How can an antibody grip a surface crowded with charged and polar side chains? Such groups are comfortable in water, so covering them pays only if the binder supplies hydrogen-bond partners or fits snugly against their nonpolar parts. That is the problem at this largely helical site on a GntR family transcriptional regulator from Halalkalibacterium halodurans.

Target: MTDTFHSSEPIYLQLAERVKRQIVRGELRLGEKLPSVRDMGIEANVNPNTVQRTYRELEGLKIVESKRGQGTFVTEDEQVLQAIREQMKETEISHFVQGMREMGYSDNEIQAGLESYLTEKGASEQ

Starting antibody Fv: VH: EVQLQQSGAELVRAGSSVKMSCKASGYTFTVAFMNWVKQRPGQGLEWIGYIFPGVSLAKYNEKFKGKTTLTVDKSSSTAYMQLRSLTSEDSAVYFCARSFFNLLGQAMDYWGQGTTLTVSS VL: DISMTQGTSSLSARLGDRVTISCRASQDIRDAVNWYQQKPDGTVSLLIYYADNLHSGVPSRFSGSGSGTDYSLTISTLEQEDIATYFCQQSKSTPYTFGGGTKLEIK

Predicted structure:
């Protein structure tokens, strides 16, 4: 159960993060049905109660909707999808900048380094 | 440290328009929803809608769609609400309130102080 | 639209009393209820989110409970600073809607 998850964080929160990433990557589309509790438990190697808690967490964040007798579906609300994308982007940028500052780089050095990287590598992947 | 500073009280004539502001500080403006809420004297609270400043995408309570326009200025971290064709029914206190994506229930965790609008005939 | 009903619009209690404020949704909202306090000066703040989660900085005498359509806010030991109007709000679906409010006074 824990061999694919970090021991320092609750498994249901780690699984919720994986589902959010699938939505951002387009692997799960707006309105799409998530795997059943059982199927997700098999796929992620976690017990059904952990999956249920994961889906409940996502529902509370308005990322999915539970439809009685039909299962759990990704929200159809485009605002929520955009919020997920922007929040994840902000989190990655914040983590990156904080790490660079801790190494002693100035904001000007960070900006210059990013510009150089994106010119050479990011543009070629577009 | 999160602060929502709303513009001052407005006294306007019926039939006109008004635009009020909500300046945000202490957090990243573009990654949280900005809600607007109406409170008439002696009445409860009504949700007008929200806007997601990251992409300027608004969602409205149907009751307010023809009455209101929500906009943002990302460079100044300021949200705006315009009310048009004002009547006495629009006399109220209007709040802006932030809600974060990662807070369960998308609860409005910080509120501005409110802007009082008085519509005179 | 989901309507929210607070059956008591005004409530008086003594300092130290246990106070419970009720809120009923017109349909199952699956714990998607938030509770707000509005002080007499008009200041609004979040108390409880998603039925029973205490917001940061809110005193532990506040708690939320309920499920389905029936939800409650409880103040375990009423204090003077708790004079306010309390609103429930559903976030199950837009438009978000509020209860009519319960004005709490100390007698």
């Amino acid at each position: 159960m824990t061999d694919t998850f970090h021991s320092s964080e609750p498994i249901y929160l780690q699984l919720a993060e994986r589902v959010k990433r699938q939505i951002v990557r387009g692997e799960l589309r707006l309105g799409e049905k998530l795997p059943s509790v059982r199927d997700m438990g098999i796929e992620a190697n976690v017990n059904p109660n952990t999956v249920q808690r994961t889906y409940r967490e996502l529902e509370g964040l308005k990322i999915v909707e539970s439809k009685r007798g039909q299962g759990t579906f990704v929200t159809e609300d485009e605002q929520v999808l955009q919020a997920i994308r922007e929040q994840m982007k902000e989190t990655e940028i914040s983590h990156f900048v904080q790490g660079m500052r801790e190494m002693g780089y100035s904001d000007n050095e960070i900006q210059a380094g990013l510009e150089s990287y994106l010119t050479e590598k990011g543009a070629s992947e577009q | 440290e999160v602060q929502l500073q709303q513009s001052g009280a407005e006294l306007v004539r019926a039939g006109s328009s008004v635009k009020m502001s909500c300046k945000a500080s202490g957090y990243t403006f573009t990654v949280a929803f900005m809600n607007w809420v109406k409170q008439r004297p002696g009445q409860g609270l009504e949700w007008i809608g929200y806007i997601f400043p990251g992409v300027s995408l608004a969602k409205y309570n149907e009751k307010f769609k023809g009455k209101t326009t929500l906009t943002v200025d990302k460079s100044s971290s300021t949200a705006y609400m315009q009310l048009r064709s004002l009547t006495s029914e629009d006399s109220a206190v209007y709040f802006c309130a932030r809600s974060f994506f990662n807070l369960l229930g998308q609860a409005m965790d910080y509120w501005g102080q409110g802007t009082t609008l008085t519509v005179s005939s | 639209d989901i309507s929210m009903t607070q059956g008591t619009s005004s409530l008086s209690a003594r300092l130290g009393d246990r106070v419970t404020i009720s809120c009923r949704a017109s349909q199952d909202i699956r714990d998607a209820v938030n509770w707000y306090q509005q002080k007499p000066d008009g200041t609004v703040s979040l108390l409880i989110y998603y039925a029973d989660n205490l917001h940061s900085g809110v005193p532990s005498r506040f708690s939320g409970s309920g499920s389905g359509t029936d939800y409650s806010l409880t103040i375990s030991t009423l204090e003077q600073e708790d004079i306010a109007t309390y609103f429930c709000q559903q976030s199950k679906s837009t438009p978000y809607t509020f209860g009519g409010g319960t004005k709490l006074e100390i007698k």

Nothing here is measured in a lab: the structures are modelled, and each effect is called by computation. Numbering is sequential along each chain; binder residues are marked VH or VL, and unmarked residues belong to the target. Each mutant is compared with the current lead, initially the starting design.

Are leucine in place of VH Val55 and proline in place of VH Phe101 deleterious to binding?

Prediction: No, the pair is advantageous, and becomes the current lead. The longer VH Leu55 keeps Gln82 and also reaches Glu86. VH Pro101 gives up Ile63 but still lies against Ala83, Ile84 and Gln87, and may stiffen its loop. VH Tyr50 loses a hydrogen bond to Asp77. Neither mutation can be credited alone.

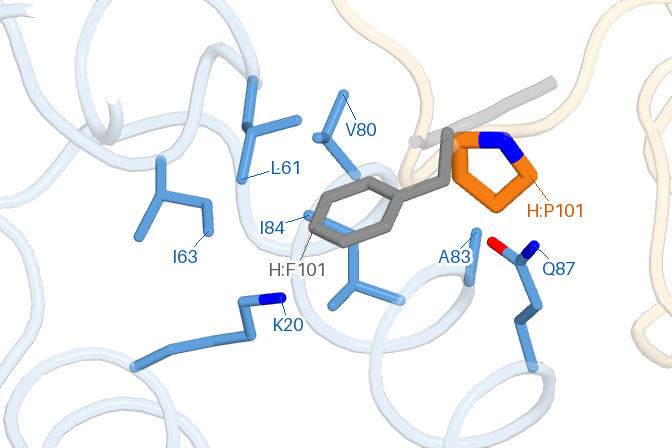
Proline in place of VH Phe101 near Ala83, Ile84 and Gln87, with the old side chain gray, the new one orange and target residues blue. Only one of the repeated predictions is pictured each time, with dashes for its possible hydrogen bonds; the text counts only contacts that most of the models share.

True or false: with tryptophan in place of VH Gln106, the antibody no longer binds as well as the current lead.

Prediction: False; it binds better, and the mutation is kept. Glutamine only rests against Lys62. Tryptophan keeps that contact, reaches Val80 and hydrogen-bonds to the Leu61 backbone, while VH Leu104 gains Glu57. A broad ring carrying a hydrogen-bond donor seems to suit this mix of nonpolar surface and exposed backbone.

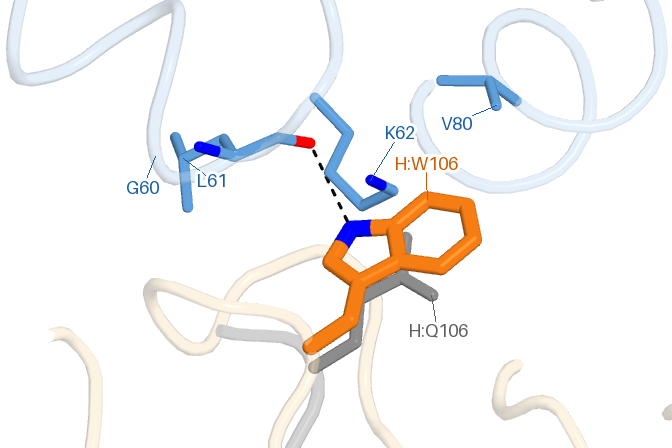
Tryptophan in place of VH Gln106, with Leu61, Lys62 and Val80.

Do asparagine in place of VH Phe100, alanine in place of VH Gly105 and phenylalanine in place of VL Ala32 weaken binding?

Prediction: No, they strengthen it, and all three are carried forward. Where alanine has no lasting contact, VL Phe32 covers Glu59, Gly60 and Lys62. VH Ala105 preserves the backbone hydrogen bond to Gly60, and VH Asn100 grazes Gln87. VL Tyr50 gains hydrogen bonds to the Arg56 and Gly60 backbones, and VL Tyr96 gains one to Lys62. The added ring is a plausible contributor, though it is not tested alone.

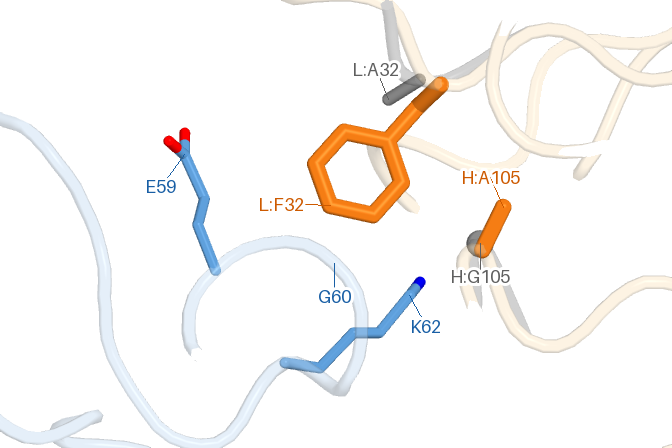
Phenylalanine in place of VL Ala32 and alanine in place of VH Gly105, with Glu59, Gly60 and Lys62.

Would valine in place of VH Phe52, valine in place of VH Leu103 and arginine in place of VL Lys92 disrupt binding?

Prediction: No, binding looks undisturbed, and the current lead stays. VH Val52 retains Glu86 but loses Ala83; the other two positions only skim the target before and after. New hydrogen bonds from VH Thr28 to Ser94 and VH Thr30 to Glu90 may offset the lost packing.

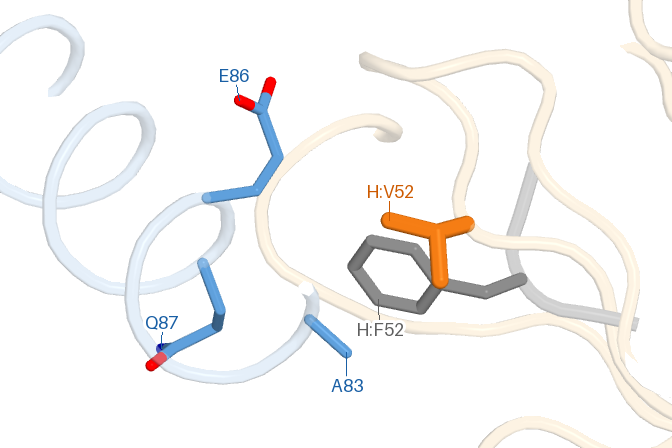
Valine in place of VH Phe52, with Ala83, Glu86 and Gln87.

Is the mutant with leucine in place of VL Arg30 and histidine in place of VL Phe32 a gain or a loss for binding?

Prediction: Seemingly neither, so it is set aside. Leucine still touches Glu59 but forfeits arginine's salt bridge to it and the hydrogen bond to Ser66. Histidine leaves Gly60 and Lys62 but hydrogen-bonds to the Glu59 backbone, perhaps compensating. Exposed salt bridges often add little, since water competes for both partners.

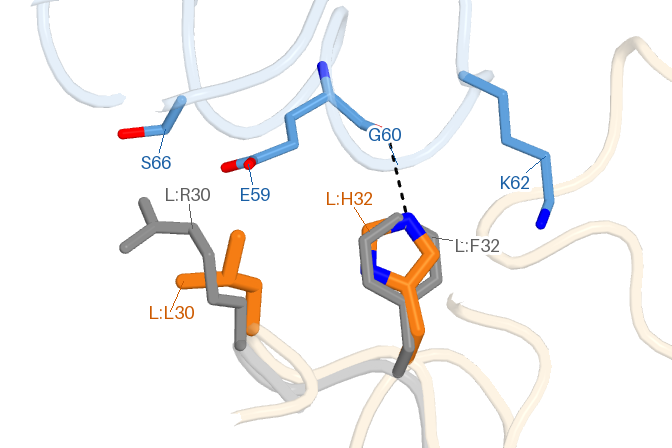
Histidine in place of VL Phe32 and leucine in place of VL Arg30, with Glu59, Gly60, Lys62 and Ser66.

Are alanine in place of VH Pro101, methionine in place of VL Asp31 and phenylalanine in place of VL Tyr50 deleterious to binding?

Prediction: Yes, severely, and the mutant is dropped. It has no reliable modelled position on the target, so only the old contacts offer clues. The mutations remove the proline against Gln87, the aspartate paired with Arg56, and the tyrosine hydroxyl able to bond to target backbone. Their shares of the blame are unknown.

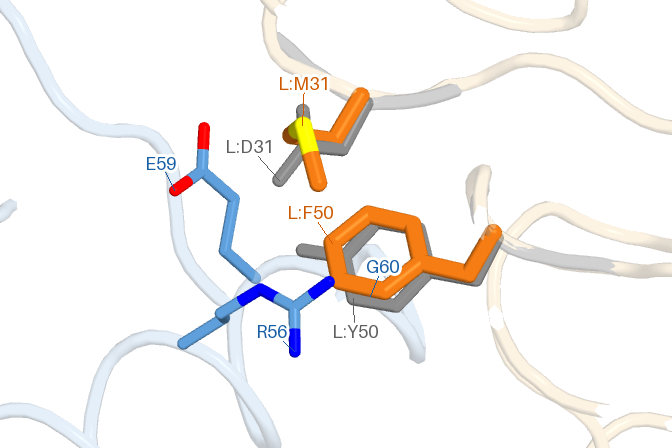
Phenylalanine in place of VL Tyr50 and methionine in place of VL Asp31, laid onto the earlier design's pose near Arg56, Glu59 and Gly60.

True or false: with isoleucine in place of VH Thr30, valine in place of VH Leu55 and leucine in place of VL Arg30, the antibody binds less well.

Prediction: True, and the current lead stands. VH Ile30 only brushes Glu86, the shorter VH Val55 nearly loses Gln82, and VL Leu30 gives up arginine's bonds to Glu59 and Ser66. VL Tyr50 also loses its hydrogen bonds to the Arg56 and Gly60 backbones. Since VL Leu30 is tolerated alongside VL His32, the cost probably depends on the accompanying mutations.

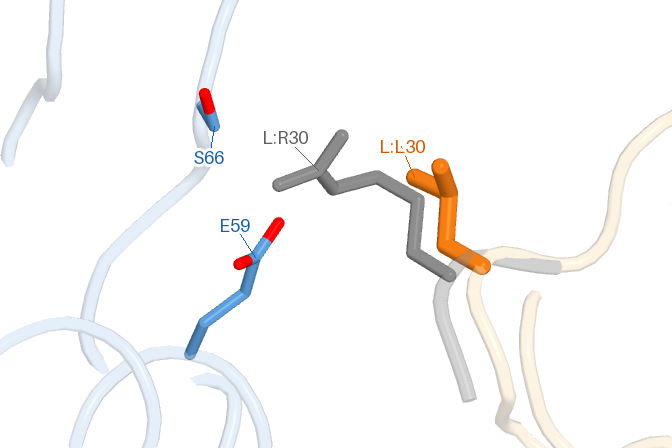
Leucine in place of VL Arg30, with Glu59 and Ser66.

Do leucine in place of VH Phe52, aspartate in place of VH Trp106 and phenylalanine in place of VL Ser91 weaken binding?

Prediction: Yes, greatly, and none is kept. The model finds no dependable arrangement for the complex. Aspartate would put a charge where tryptophan covers Val80, and cannot replace its hydrogen-bond donor. VL Phe91 might crowd Lys62, which the serine's backbone bonds to. VH Phe52, against Ala83 and Glu86, is less suspect, given that valine is tolerated there.

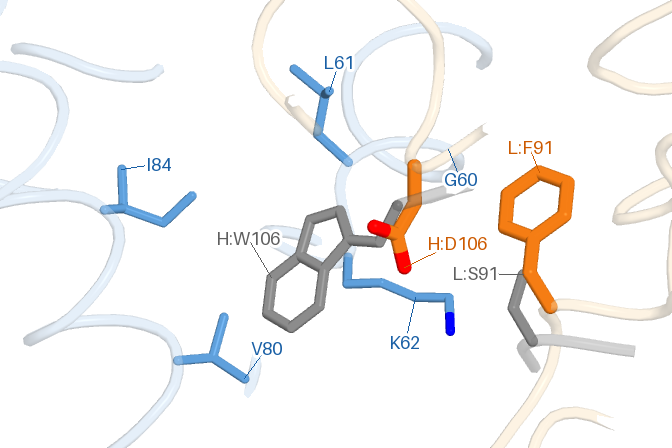
Aspartate in place of VH Trp106 and phenylalanine in place of VL Ser91, with Leu61, Lys62 and Val80.

Would alanine in place of VH Pro101, isoleucine in place of VH Leu104 and glycine in place of VL Ser91 disrupt binding?

Prediction: Yes, badly, so the current lead remains. VH Ala101 barely reaches Gln87, and VH Ile104 loses Glu57, though VL Gly91 keeps the backbone bond to Lys62. The unchanged VH Trp106 loses its hold on Leu61, Lys62 and Val80. This suggests that the shape of the CDR-H3 loop matters for seating the tryptophan.

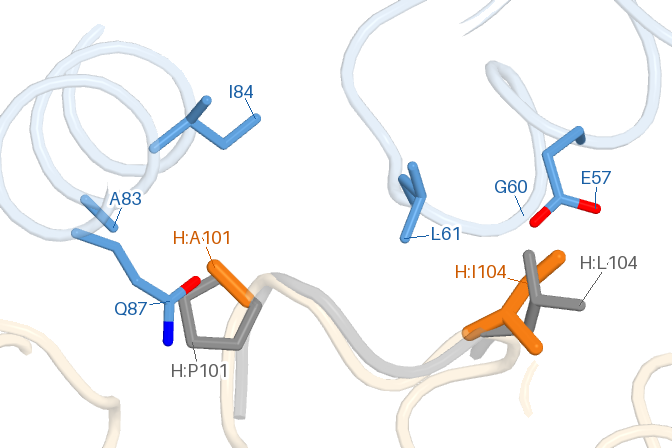
Isoleucine in place of VH Leu104 and alanine in place of VH Pro101, with Glu57, Gly60, Leu61 and Gln87.

Is the mutant with serine in place of VH Ala32, isoleucine in place of VH Leu57 and isoleucine in place of VH Ala58 a gain or a loss for binding?

Prediction: Seemingly a gain, and it becomes the current lead. VH Ile57 meets Gln79 as leucine does, and the other two positions make no stable target contact before or after. VH Pro101 regains Ile84, but the contacts do little to explain the improvement.

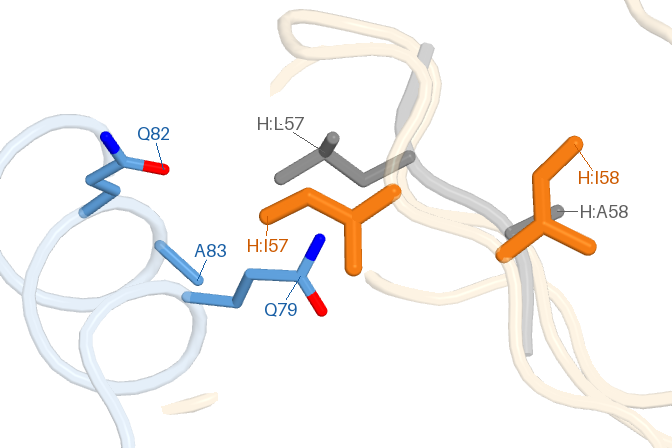
Isoleucines in place of VH Leu57 and VH Ala58, with Gln79, Gln82 and Ala83.

Is glycine in place of VH Trp106 deleterious to binding?

Prediction: Yes, so tryptophan stays. Glycine has no side chain to bond to the Leu61 backbone or cover Lys62 and Val80. Nearby VH Leu104 also comes away from Glu57, Gly60 and Leu61, and new contacts elsewhere fail to compensate. The ring apparently both grips the target and supports its own loop.

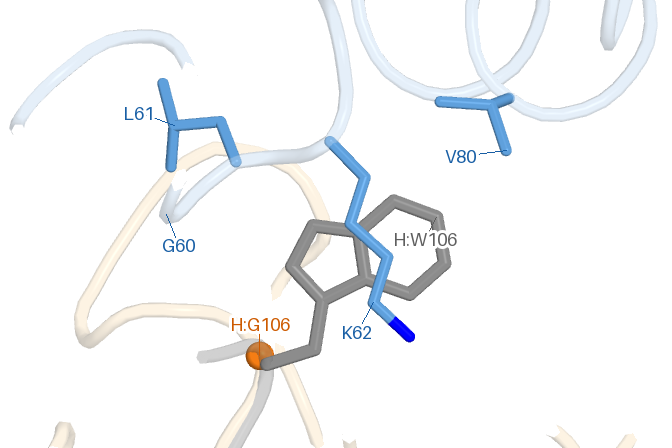
Glycine in place of VH Trp106, with Leu61, Lys62 and Val80.

True or false: with tyrosine in place of VL Asp31 and leucine in place of VL Phe32, the antibody no longer binds as well.

Prediction: False; it binds about as well, and the current lead is retained. Tyrosine trades the Arg56 salt bridge for packing against that residue, while leucine only skims Glu59, Gly60 and Lys62. A new salt bridge from VH Lys59 to Asp77 and contact between VH Trp106 and Ile84 may balance the losses.

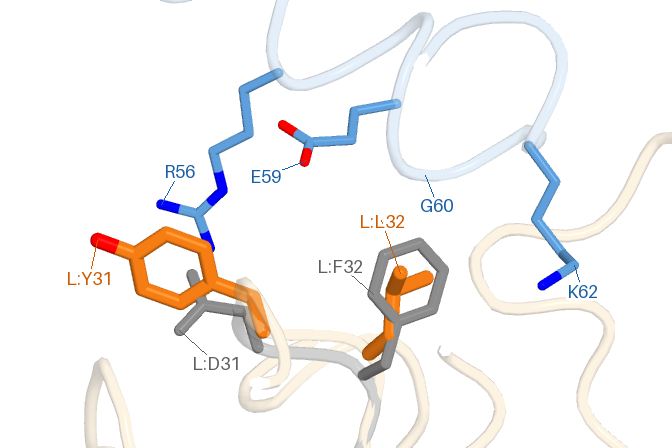
Leucine in place of VL Phe32 and tyrosine in place of VL Asp31, with Arg56, Glu59, Gly60 and Lys62.

Do leucine in place of VL Arg30 and lysine in place of VL Tyr50 weaken binding?

Prediction: Yes, sharply, and both are discarded. Lysine forms a salt bridge with Glu57 but abandons tyrosine's packing and hydrogen bonds at Arg56 and Gly60, and the antibody shifts on the target. VL Leu30 again loses the bonds to Glu59 and Ser66. Because that mutation is tolerated in one mutant, losing the ring is the likelier cause.

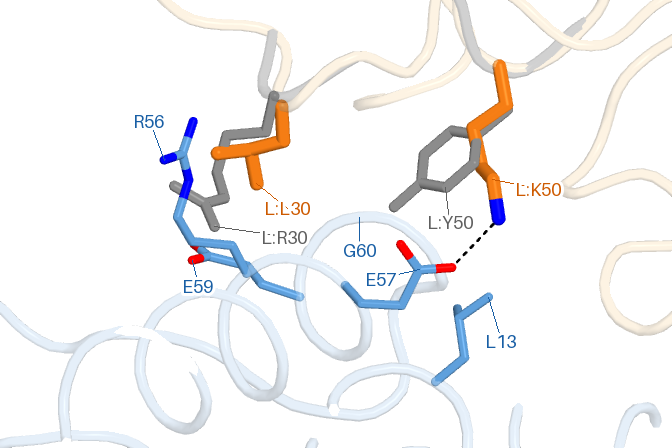
Lysine in place of VL Tyr50 and leucine in place of VL Arg30, with the old binder laid onto the new pose near Arg56, Glu57, Glu59 and Gly60.

Would aspartate in place of VH Ser56, alanine in place of VH Ser99 and asparagine in place of VL Thr94 disrupt binding?

Prediction: No, binding looks undisturbed, and the current lead is unchanged. None of these positions engages the target steadily with either side chain, which probably explains the indifference.

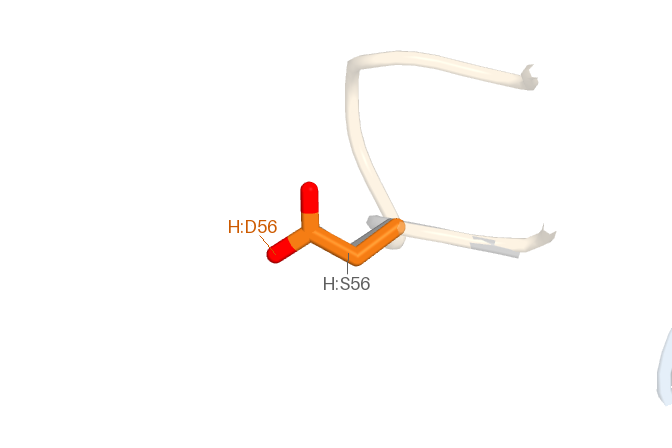
Aspartate in place of VH Ser56, with no target residue close enough to draw.

Is the mutant with methionine in place of VH Leu55 and phenylalanine in place of VL Tyr50 a gain or a loss for binding?

Prediction: Seemingly a wash, so neither is adopted. Methionine covers Gln82 and Glu86 just as leucine does. Phenylalanine loses tyrosine's hydrogen bonds yet still lies against Arg56 and Gly60. The ring thus appears to matter more than the hydroxyl, whose removal alone is unlikely to explain the collapse seen alongside VH Ala101 and VL Met31.

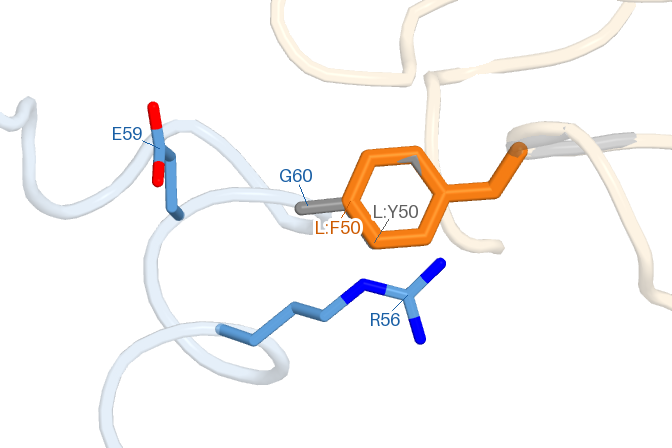
Phenylalanine in place of VL Tyr50, with Arg56, Glu59 and Gly60.

The best design carries VH Ser32, Leu55, Ile57, Ile58, Asn100, Pro101, Ala105 and Trp106, plus VL Phe32. Its interface is modelled confidently, and it is predicted to bind far better than the start.

Final sequence: VH: EVQLQQSGAELVRAGSSVKMSCKASGYTFTVSFMNWVKQRPGQGLEWIGYIFPGLSIIKYNEKFKGKTTLTVDKSSSTAYMQLRSLTSEDSAVYFCARSNPNLLAWAMDYWGQGTTLTVSS VL: DISMTQGTSSLSARLGDRVTISCRASQDIRDFVNWYQQKPDGTVSLLIYYADNLHSGVPSRFSGSGSGTDYSLTISTLEQEDIATYFCQQSKSTPYTFGGGTKLEIK

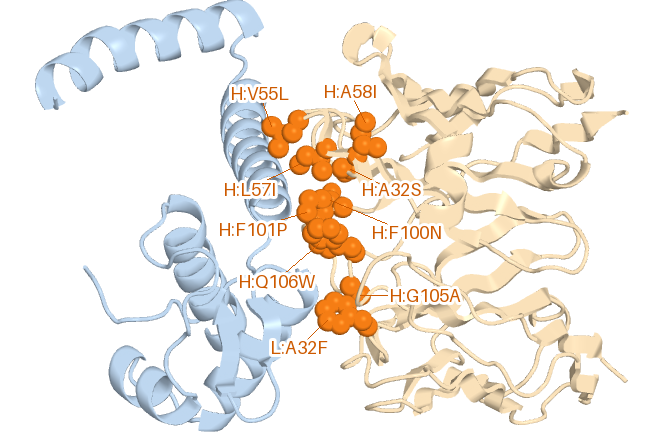
The whole final complex, with the target pale blue, the binder pale orange and side chains that differ from the start as orange spheres.

What does this target want from a binder? The predictions favor close packing and backbone hydrogen bonds along Arg56 to Lys62. The best-supported choice is tryptophan at VH 106, bonding to Leu61 and covering Lys62 and Val80. They also favor an aromatic ring at VL 50 over Arg56 and Gly60 and, less firmly, at VL 32, with VH Leu104 against Leu61. On the helix from Gln79 to Glu90, they favor proline at VH 101 and leucine or methionine at VH 55, though neither position is tested alone.

The salt bridges from VL 30 and VL 31 appear replaceable in some combinations. Avoid stripping the ring from VH 106, and be wary of lysine at VL 50, alanine at VH 101 and mutations at VL 91, which appear only in combinations predicted to bind far worse.